# Designing a minibinder for an HxlR family regulator

The target is an HxlR family transcriptional regulator from Chitinophaga, possibly a single domain of it.

Target sequence: MRKENSTNALNAQELYETCGMAIALRILGGRWKPGIIWNLAQGRIRYGQLKALIPNISERMLIQQLKELEKYGFVERFVFPEVPPRVEYALTEEGKTLIPIVQALAAWGDSQRDKIKLPV

Starting binder, 92 residues: GPWEGVTEEEELEGYNTFNKLMDEIIELPERLMNEKLSPELTQAVNDLIEKVEEFGKKAPWYALLAMLMIAIIQAGFKAKTRQSIAEAAEEN

Modelled complex:
């Protein structure tokens, strides 16, 4: 067993913490996923409505983002047998764990809106 | 603006590159934990930083994310360096 609170134990813990930061950035650090999660936090939504709520996203990009979120287990896709089929998306229980994080980012950004000039 | 002249294909390519580099960054802590500090490991870390720097130059709209990616890599390598120094001190 390793010594508790040794210098090596503390360094190993710091290494693992950079893994958590990297995973979070991989999931949330892209241009689109925070906004997708934000809009899905409102509940199950039709594909067309979701796309309309995210300005400037292309169909190709949105489909790619949703497939990734589904693959990771954060989003679930529902297909209803209509003509043509209706497709809806919702957050899974695991995906709902991202809601407070995205809400905190939005709240902080809103509080800074009039105070911060964004970099050019 | 920063998106002026950026095509959909360039945005998709930039995103795919971001994902590929992030996958390498996510794997780095395990490698750092399992390998002895060496010139080869140091070079691998520096090579990854260079890849991220080139990415930020080619896609300036990713520059802030590239800086964060580099900070993560550097934090992991710094922790590895401190670990190796401590191990050498304990052996002596």
């Amino acid at each position: 067993m390793r010594k508790e609170n040794s210098t090596n134990a503390l360094n190993a813990q710091e290494l693992y913490e950079t893994c958590g930061m990297a995973i979070a950035l991989r999931i949330l650090g892209g241009r689109w996923k925070p906004g997708i999660i934000w809009n899905l936090a409102q509940g199950r939504i039709r594909y067309g409505q979701l796309k309309a709520l995210i300005p400037n996203i292309s169909e190709r990009m949105l489909i790619q983002q949703l497939k990734e979120l589904e693959k990771y287990g954060f989003v679930e896709r529902f297909v209803f047998p209509e003509v043509p089929p209706r497709v809806e998306y919702a957050l899974t229980e695991e995906g709902k764990t991202l809601i407070p994080i995205v809400q905190a980012l939005a709240a902080w950004g809103d509080s800074q809106r009039d105070k911060i000039k964004l970099p050019v | 603006g920063p998106w002026e002249g950026v095509t959909e294909e360039e945005e998709l390519e930039g995103y795919n590159t971001f994902n590929k580099l992030m996958d390498e960054i996510i794997e780095l802590p395990e490698r750092l934990m399992n390998e002895k500090l060496s010139p080869e490991l140091t070079q691998a870390v520096n090579d990854l930083i260079e890849k991220v720097e080139e990415f930020g130059k080619k896609a300036p709209w990713y520059a802030l994310l590239a800086m964060l990616m580099i900070a993560i890599i550097q934090a992991g390598f710094k922790a590895k360096t401190r670990q190796s120094i401590a191990e050498a001190a304990e052996e002596n």

The binder's first and third helices cover a mostly helical site. One end is polar, around target R31, K33, R60 and E68. The middle offers target A22, L25 and G29, and the far end includes target N11, L15 and C19. All structures here, and the effect of every change, come from computational prediction rather than measurement.

## Design 1

Q: Binder N19 hydrogen-bonds to target R26, and binder A79 rests against target E14 and L15. What follows from N19Q with A79N?

A: The modelled interface deteriorates. Q19 keeps the bond, but N79 loses target L15, perhaps because an amide suits a leucine neighbor poorly. Neither change is tested alone.

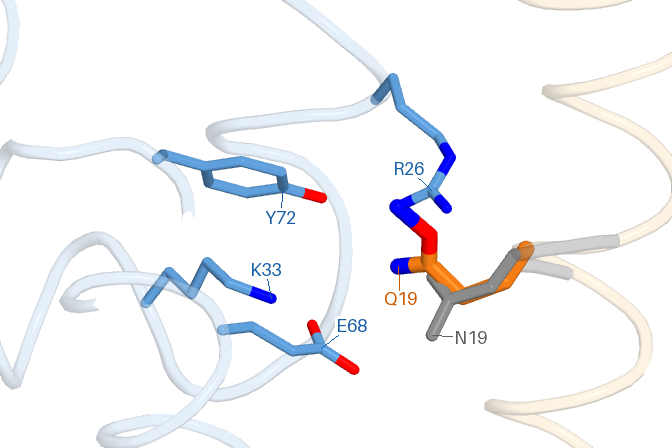
N19Q near target R26, with the old side chain gray, the new one orange and target residues blue. The close-ups each come from a single predicted structure, whose polar contacts are dashed; the discussion ignores those that don't recur across predictions.

## Design 2

Q: Binder E9 forms a salt bridge with target R60, and binder I72 sits against target T18, M21 and A22. How does E9P with I72T fare?

A: The modelled interface deteriorates sharply, and no reliable pose emerges. Proline removes a charge and may disturb the helix, while threonine offers less nonpolar surface. Either could be responsible.

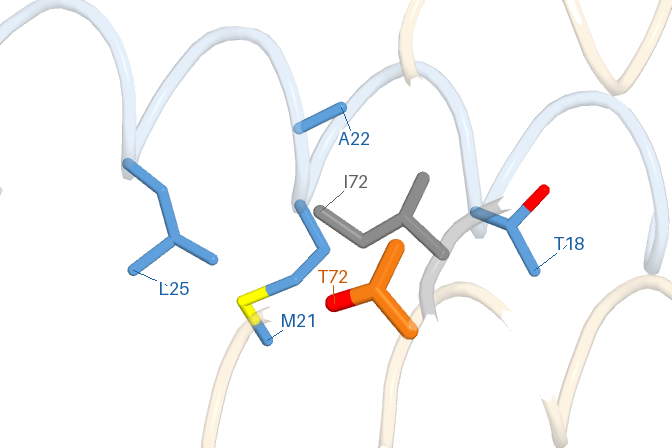
I72T with target T18, M21, A22 and L25.

## Design 3

Q: Binder P29 touches target C19. What does P29K do?

A: The modelled interface holds about level, so the start remains the current lead. K29 keeps that contact and hydrogen-bonds to target T18, yet the extra bond brings no evident benefit.

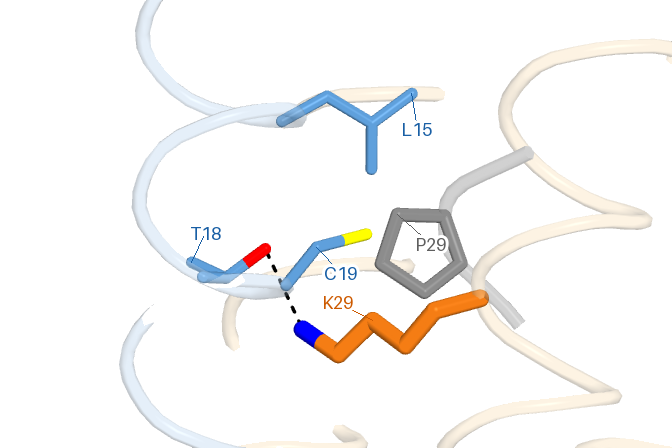
P29K with target L15, T18 and C19.

## Design 4

Q: Binder N19 bonds to target R26, and binder Q83 lies against target N11. What comes of N19S with Q83M?

A: The modelled interface improves, and both changes enter the current lead. S19 only grazes target R26 and E68. M83 spreads over target N8, N11 and A12, with a backbone hydrogen bond to N8. That wider coverage may help, though the credit cannot be divided.

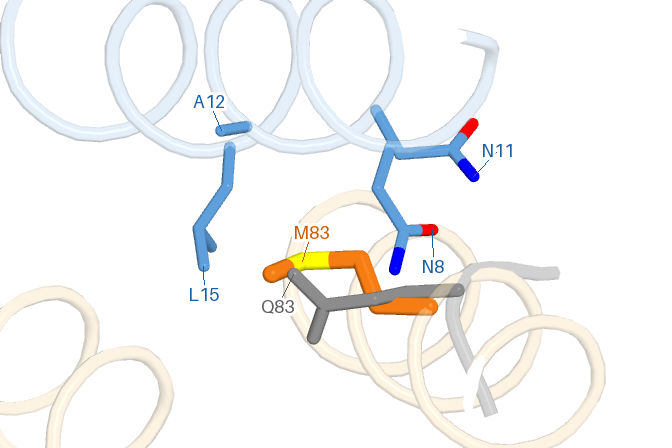
Q83M with target N8, N11, A12 and L15.

## Design 5

Q: Binder S19 grazes target R26 and E68, while binder M83 covers target N8, N11 and A12. What about S19Y with M83S?

A: A large deterioration of the modelled interface follows. Y19 bonds to target K33 and Q65, but binder Y15 loses its own bond to K33, suggesting competition. S83 makes just a hydrogen bond to target N11, so lost packing may also contribute.

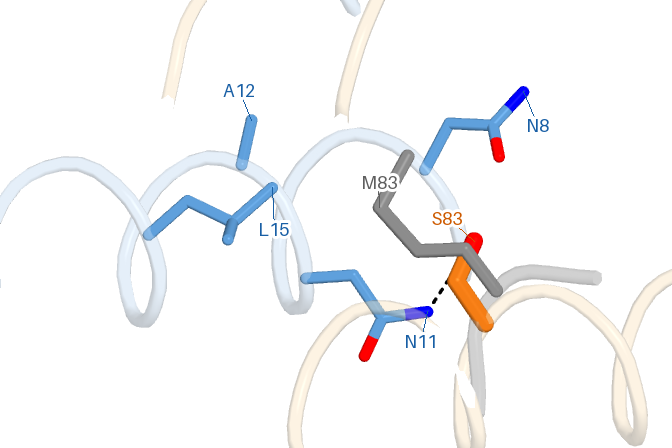
M83S with target N8, N11, A12 and L15.

## Design 6

Q: Binder Y15 hydrogen-bonds to target K33 and E68 and lies along Q64 and Q65. Binder D23 pairs with target R26. How does Y15F with D23E turn out?

A: The modelled interface deteriorates steeply. F15 lacks the hydroxyl and loses both bonds. The longer E23 keeps its charge but forms no salt bridge, so two polar anchors disappear together.

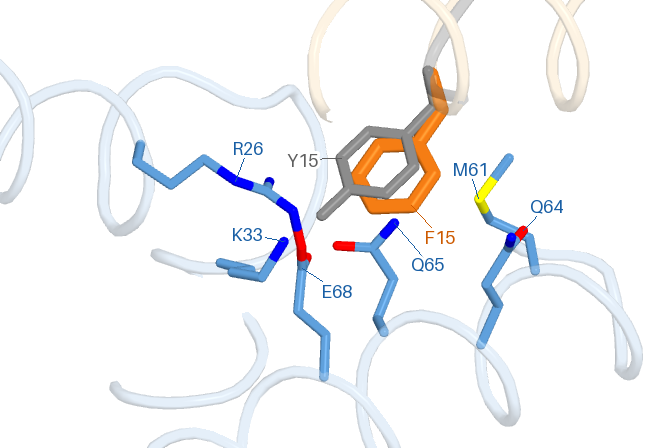
Y15F with target K33, Q64, Q65 and E68.

## Design 7

Q: Binder Y15 bonds to target K33 and E68, and binder N16 to target Q64. What results from Y15F with N16H?

A: Here the modelled interface deteriorates. H16 preserves the bond to target Q64, while F15 packs without hydrogen bonding, which makes position 15 the likelier cause.

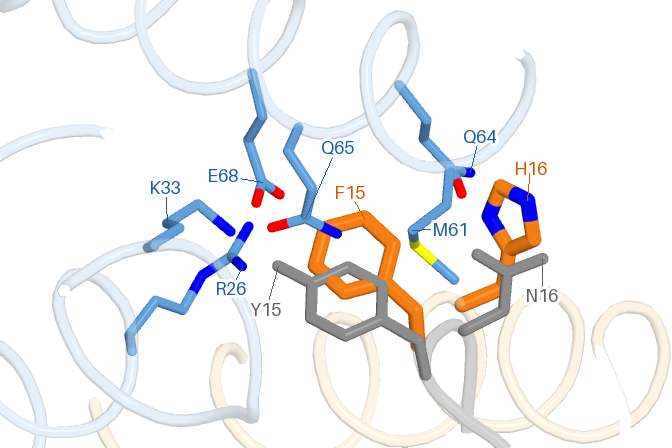
Y15F and N16H with target K33, Q64, Q65 and E68.

## Design 8

Q: What happens with Y15F alone, at the binder residue that bonds to target K33 and E68?

A: The modelled interface deteriorates. The ring still meets target Q65 and E68, so the missing hydroxyl probably explains the cost. By comparison, N16H seems to matter little in design 7, whereas D23E appears to deepen the loss in design 6.

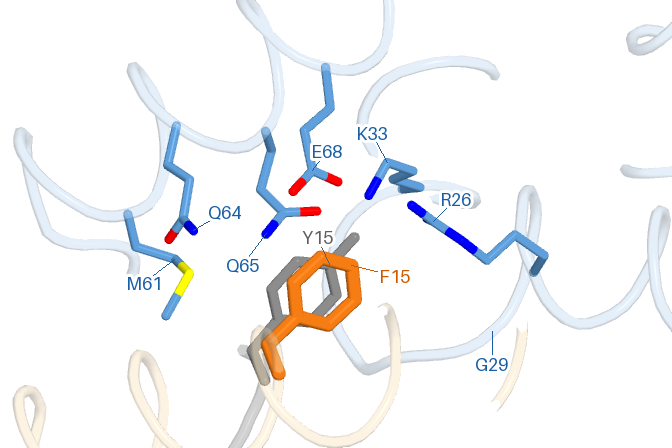
Y15F with target K33, Q65 and E68.

## Design 9

Q: Binder I26 contacts target A22, I23 and R26, and binder L65 touches target L25. What is the effect of I26F with L65Y?

A: Together they make the modelled interface deteriorate. Y65 extends to target G29 and G30, bonding to the G30 backbone. However, F26 retains only target I23, and binder I72 loses target A22. A ring at 26 may fit badly, though it is not tested separately.

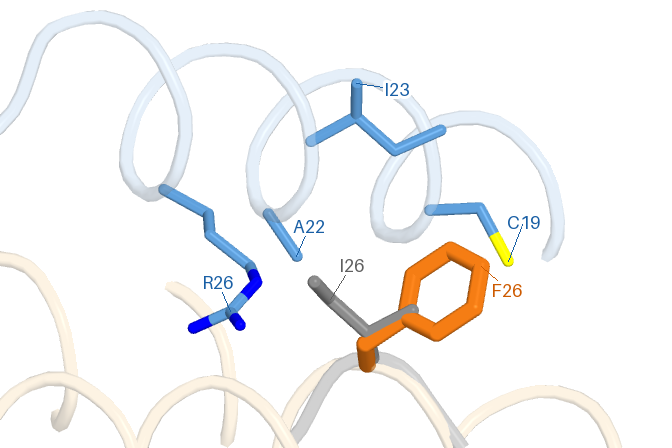
I26F with target C19, A22, I23 and R26.

## Design 10

Q: Binder M33 lies against target A12, L15 and Y16. Where does M33A lead?

A: The modelled interface is essentially unchanged, and the change is not kept. A33 only brushes target L15, suggesting that methionine's contacts here contribute little.

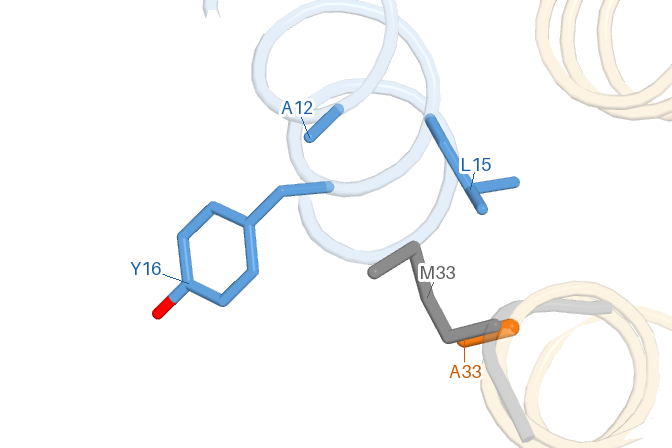
M33A with target A12, L15 and Y16.

## Design 11

Q: Binder Y15 bonds to target K33 and E68, and binder P29 touches target C19. How does Y15W with P29M compare?

A: The modelled interface stays about the same, and the current lead stands. W15 shifts toward target G30, R31 and M61, while M29 stays on target C19. Tryptophan's new packing may offset the lost bonds, or M29 may compensate.

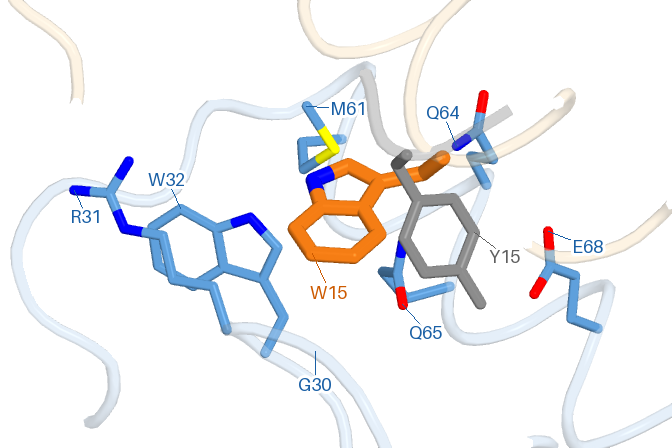
Y15W with target G30, R31, M61 and E68.

## Design 12

Q: Binder M69 makes only glancing contact with target L25. What does M69F bring?

A: The modelled interface deteriorates markedly. F69 settles against target L25, but binder M22 loses that residue and binder I72 loses target A22. The rigid ring probably crowds its neighbors out of place.

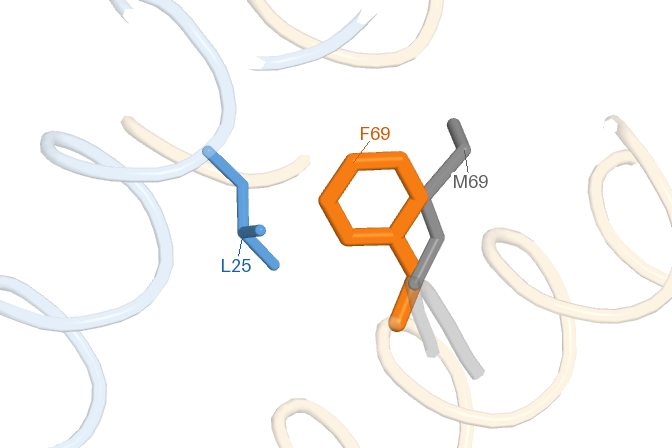
M69F with target L25.

## Design 13

Q: Binder L64 has no consistent target contact, and binder L65 touches target L25. What follows from L64F with L65F?

A: This pair improves the modelled interface and joins the current lead. F65 spans target L25, G29 and G30, and binder L68 gains contact with L25. Glycines leave backbone exposed, which plausibly suits a flat ring. F64 still makes no lasting contact, but could help indirectly.

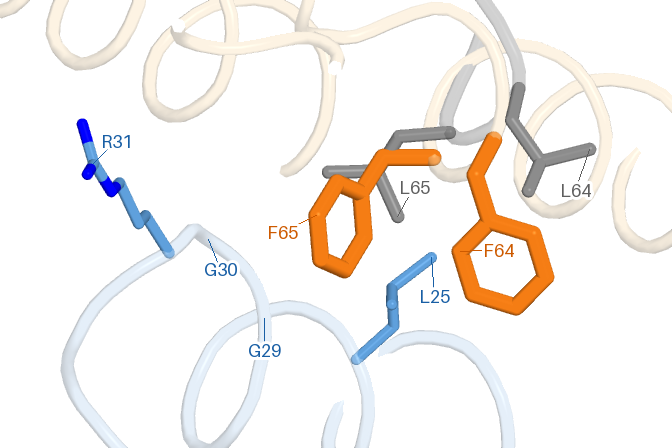
L65F and L64F with target L25, G29, G30 and R31.

## Design 14

Q: Binder P29 still touches target C19. How does P29L fare?

A: The modelled interface improves, so L29 enters the current lead. It keeps target C19, which binder M33 now also reaches. Leucine may suit the helix and this nonpolar spot, though the contacts do not explain why lysine and methionine show no gain in earlier leads.

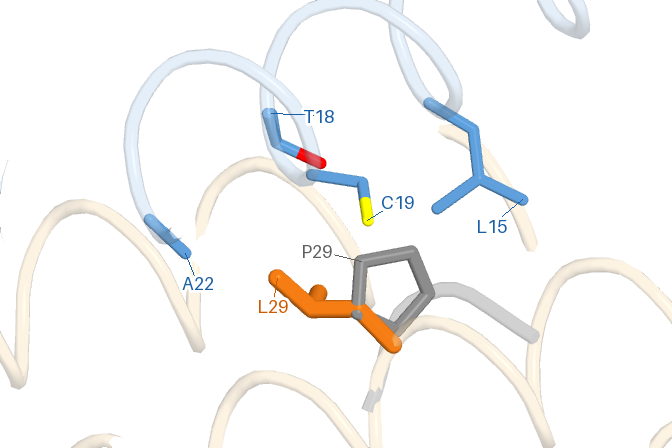
P29L with target L15, T18, C19 and A22.

## Design 15

Q: Binder F18 rests on target L25 and G29, and binder I25 skims target A22. What comes of F18L with I25Y?

A: The modelled interface deteriorates heavily. Y25 bonds to target T18, but L18 has no stable target contact, and binder Y15 loses its bonds to target K33 and E68. Losing the ring at 18 may unsettle the helix's placement, although Y25 could share the blame.

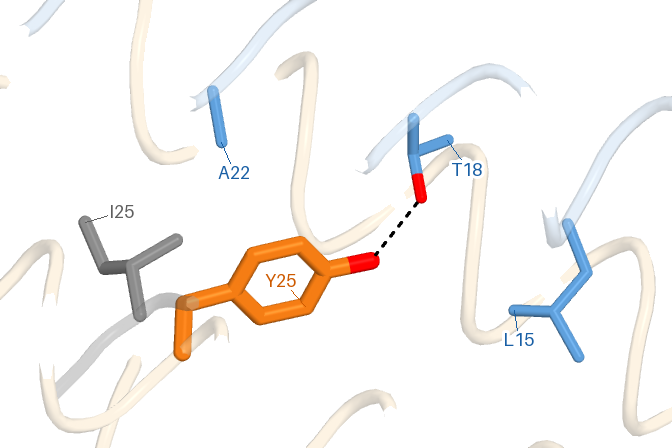
I25Y with target L15, T18 and A22.

## Design 16

Q: What does F18N do to the binder position that rests on target L25 and G29?

A: Deterioration of the modelled interface is severe. N18 makes no lasting contact, and binder M22 and F65 both lose target L25. F18 thus appears to support a whole nonpolar cluster.

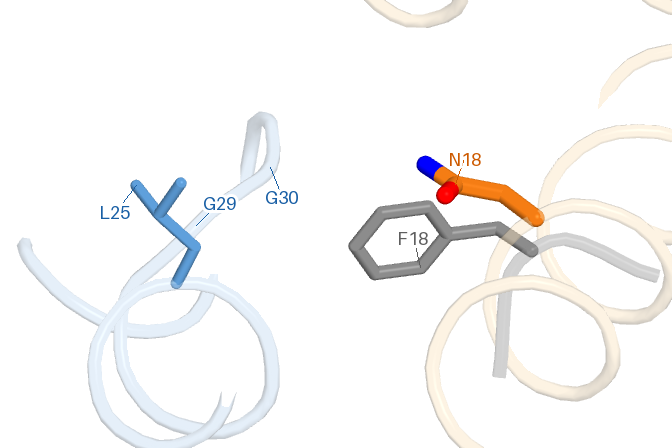
F18N with target L25, G29 and G30.

## What the target wants

The best overall is design 14, carrying N19S, P29L, L64F, L65F and Q83M. Its modelled interface is confidently predicted and far better than the start's.

Final binder: GPWEGVTEEEELEGYNTFSKLMDEIIELLERLMNEKLSPELTQAVNDLIEKVEEFGKKAPWYAFFAMLMIAIIQAGFKAKTRMSIAEAAEEN

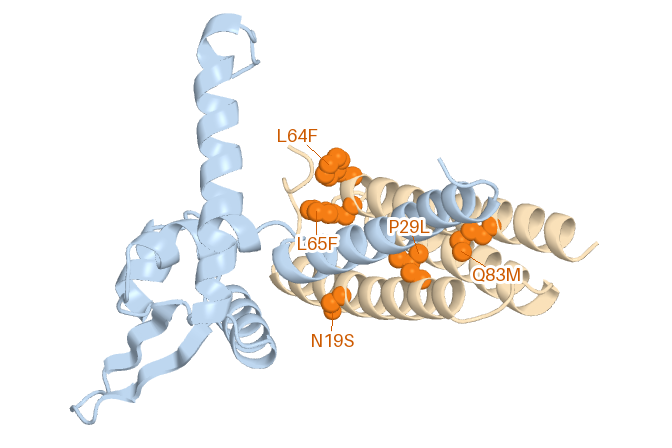
The final complex, with the target pale blue, the binder pale orange and side chains that differ from the start as orange spheres.

The predictions favor a nonpolar center, with binder F18 and F65 over target L25 and G29, and binder M22, I26 and I72 around target A22. They also favor leucine at binder 29, against target C19. The paired S19 and M83 are worth keeping, whereas binder 33 tolerates alanine.

Among polar contacts, the predictions favor tyrosine over phenylalanine at binder 15, facing target K33 and E68, and apparently aspartate over glutamate at binder 23, facing target R26. Binder glutamates also meet target R31 and R60, though their value is not isolated.

Avoid shrinking binder F18 or placing phenylalanine at binder 69, and be wary of a ring at binder 19 or 26. In these models, a new contact seldom pays when it displaces established ones.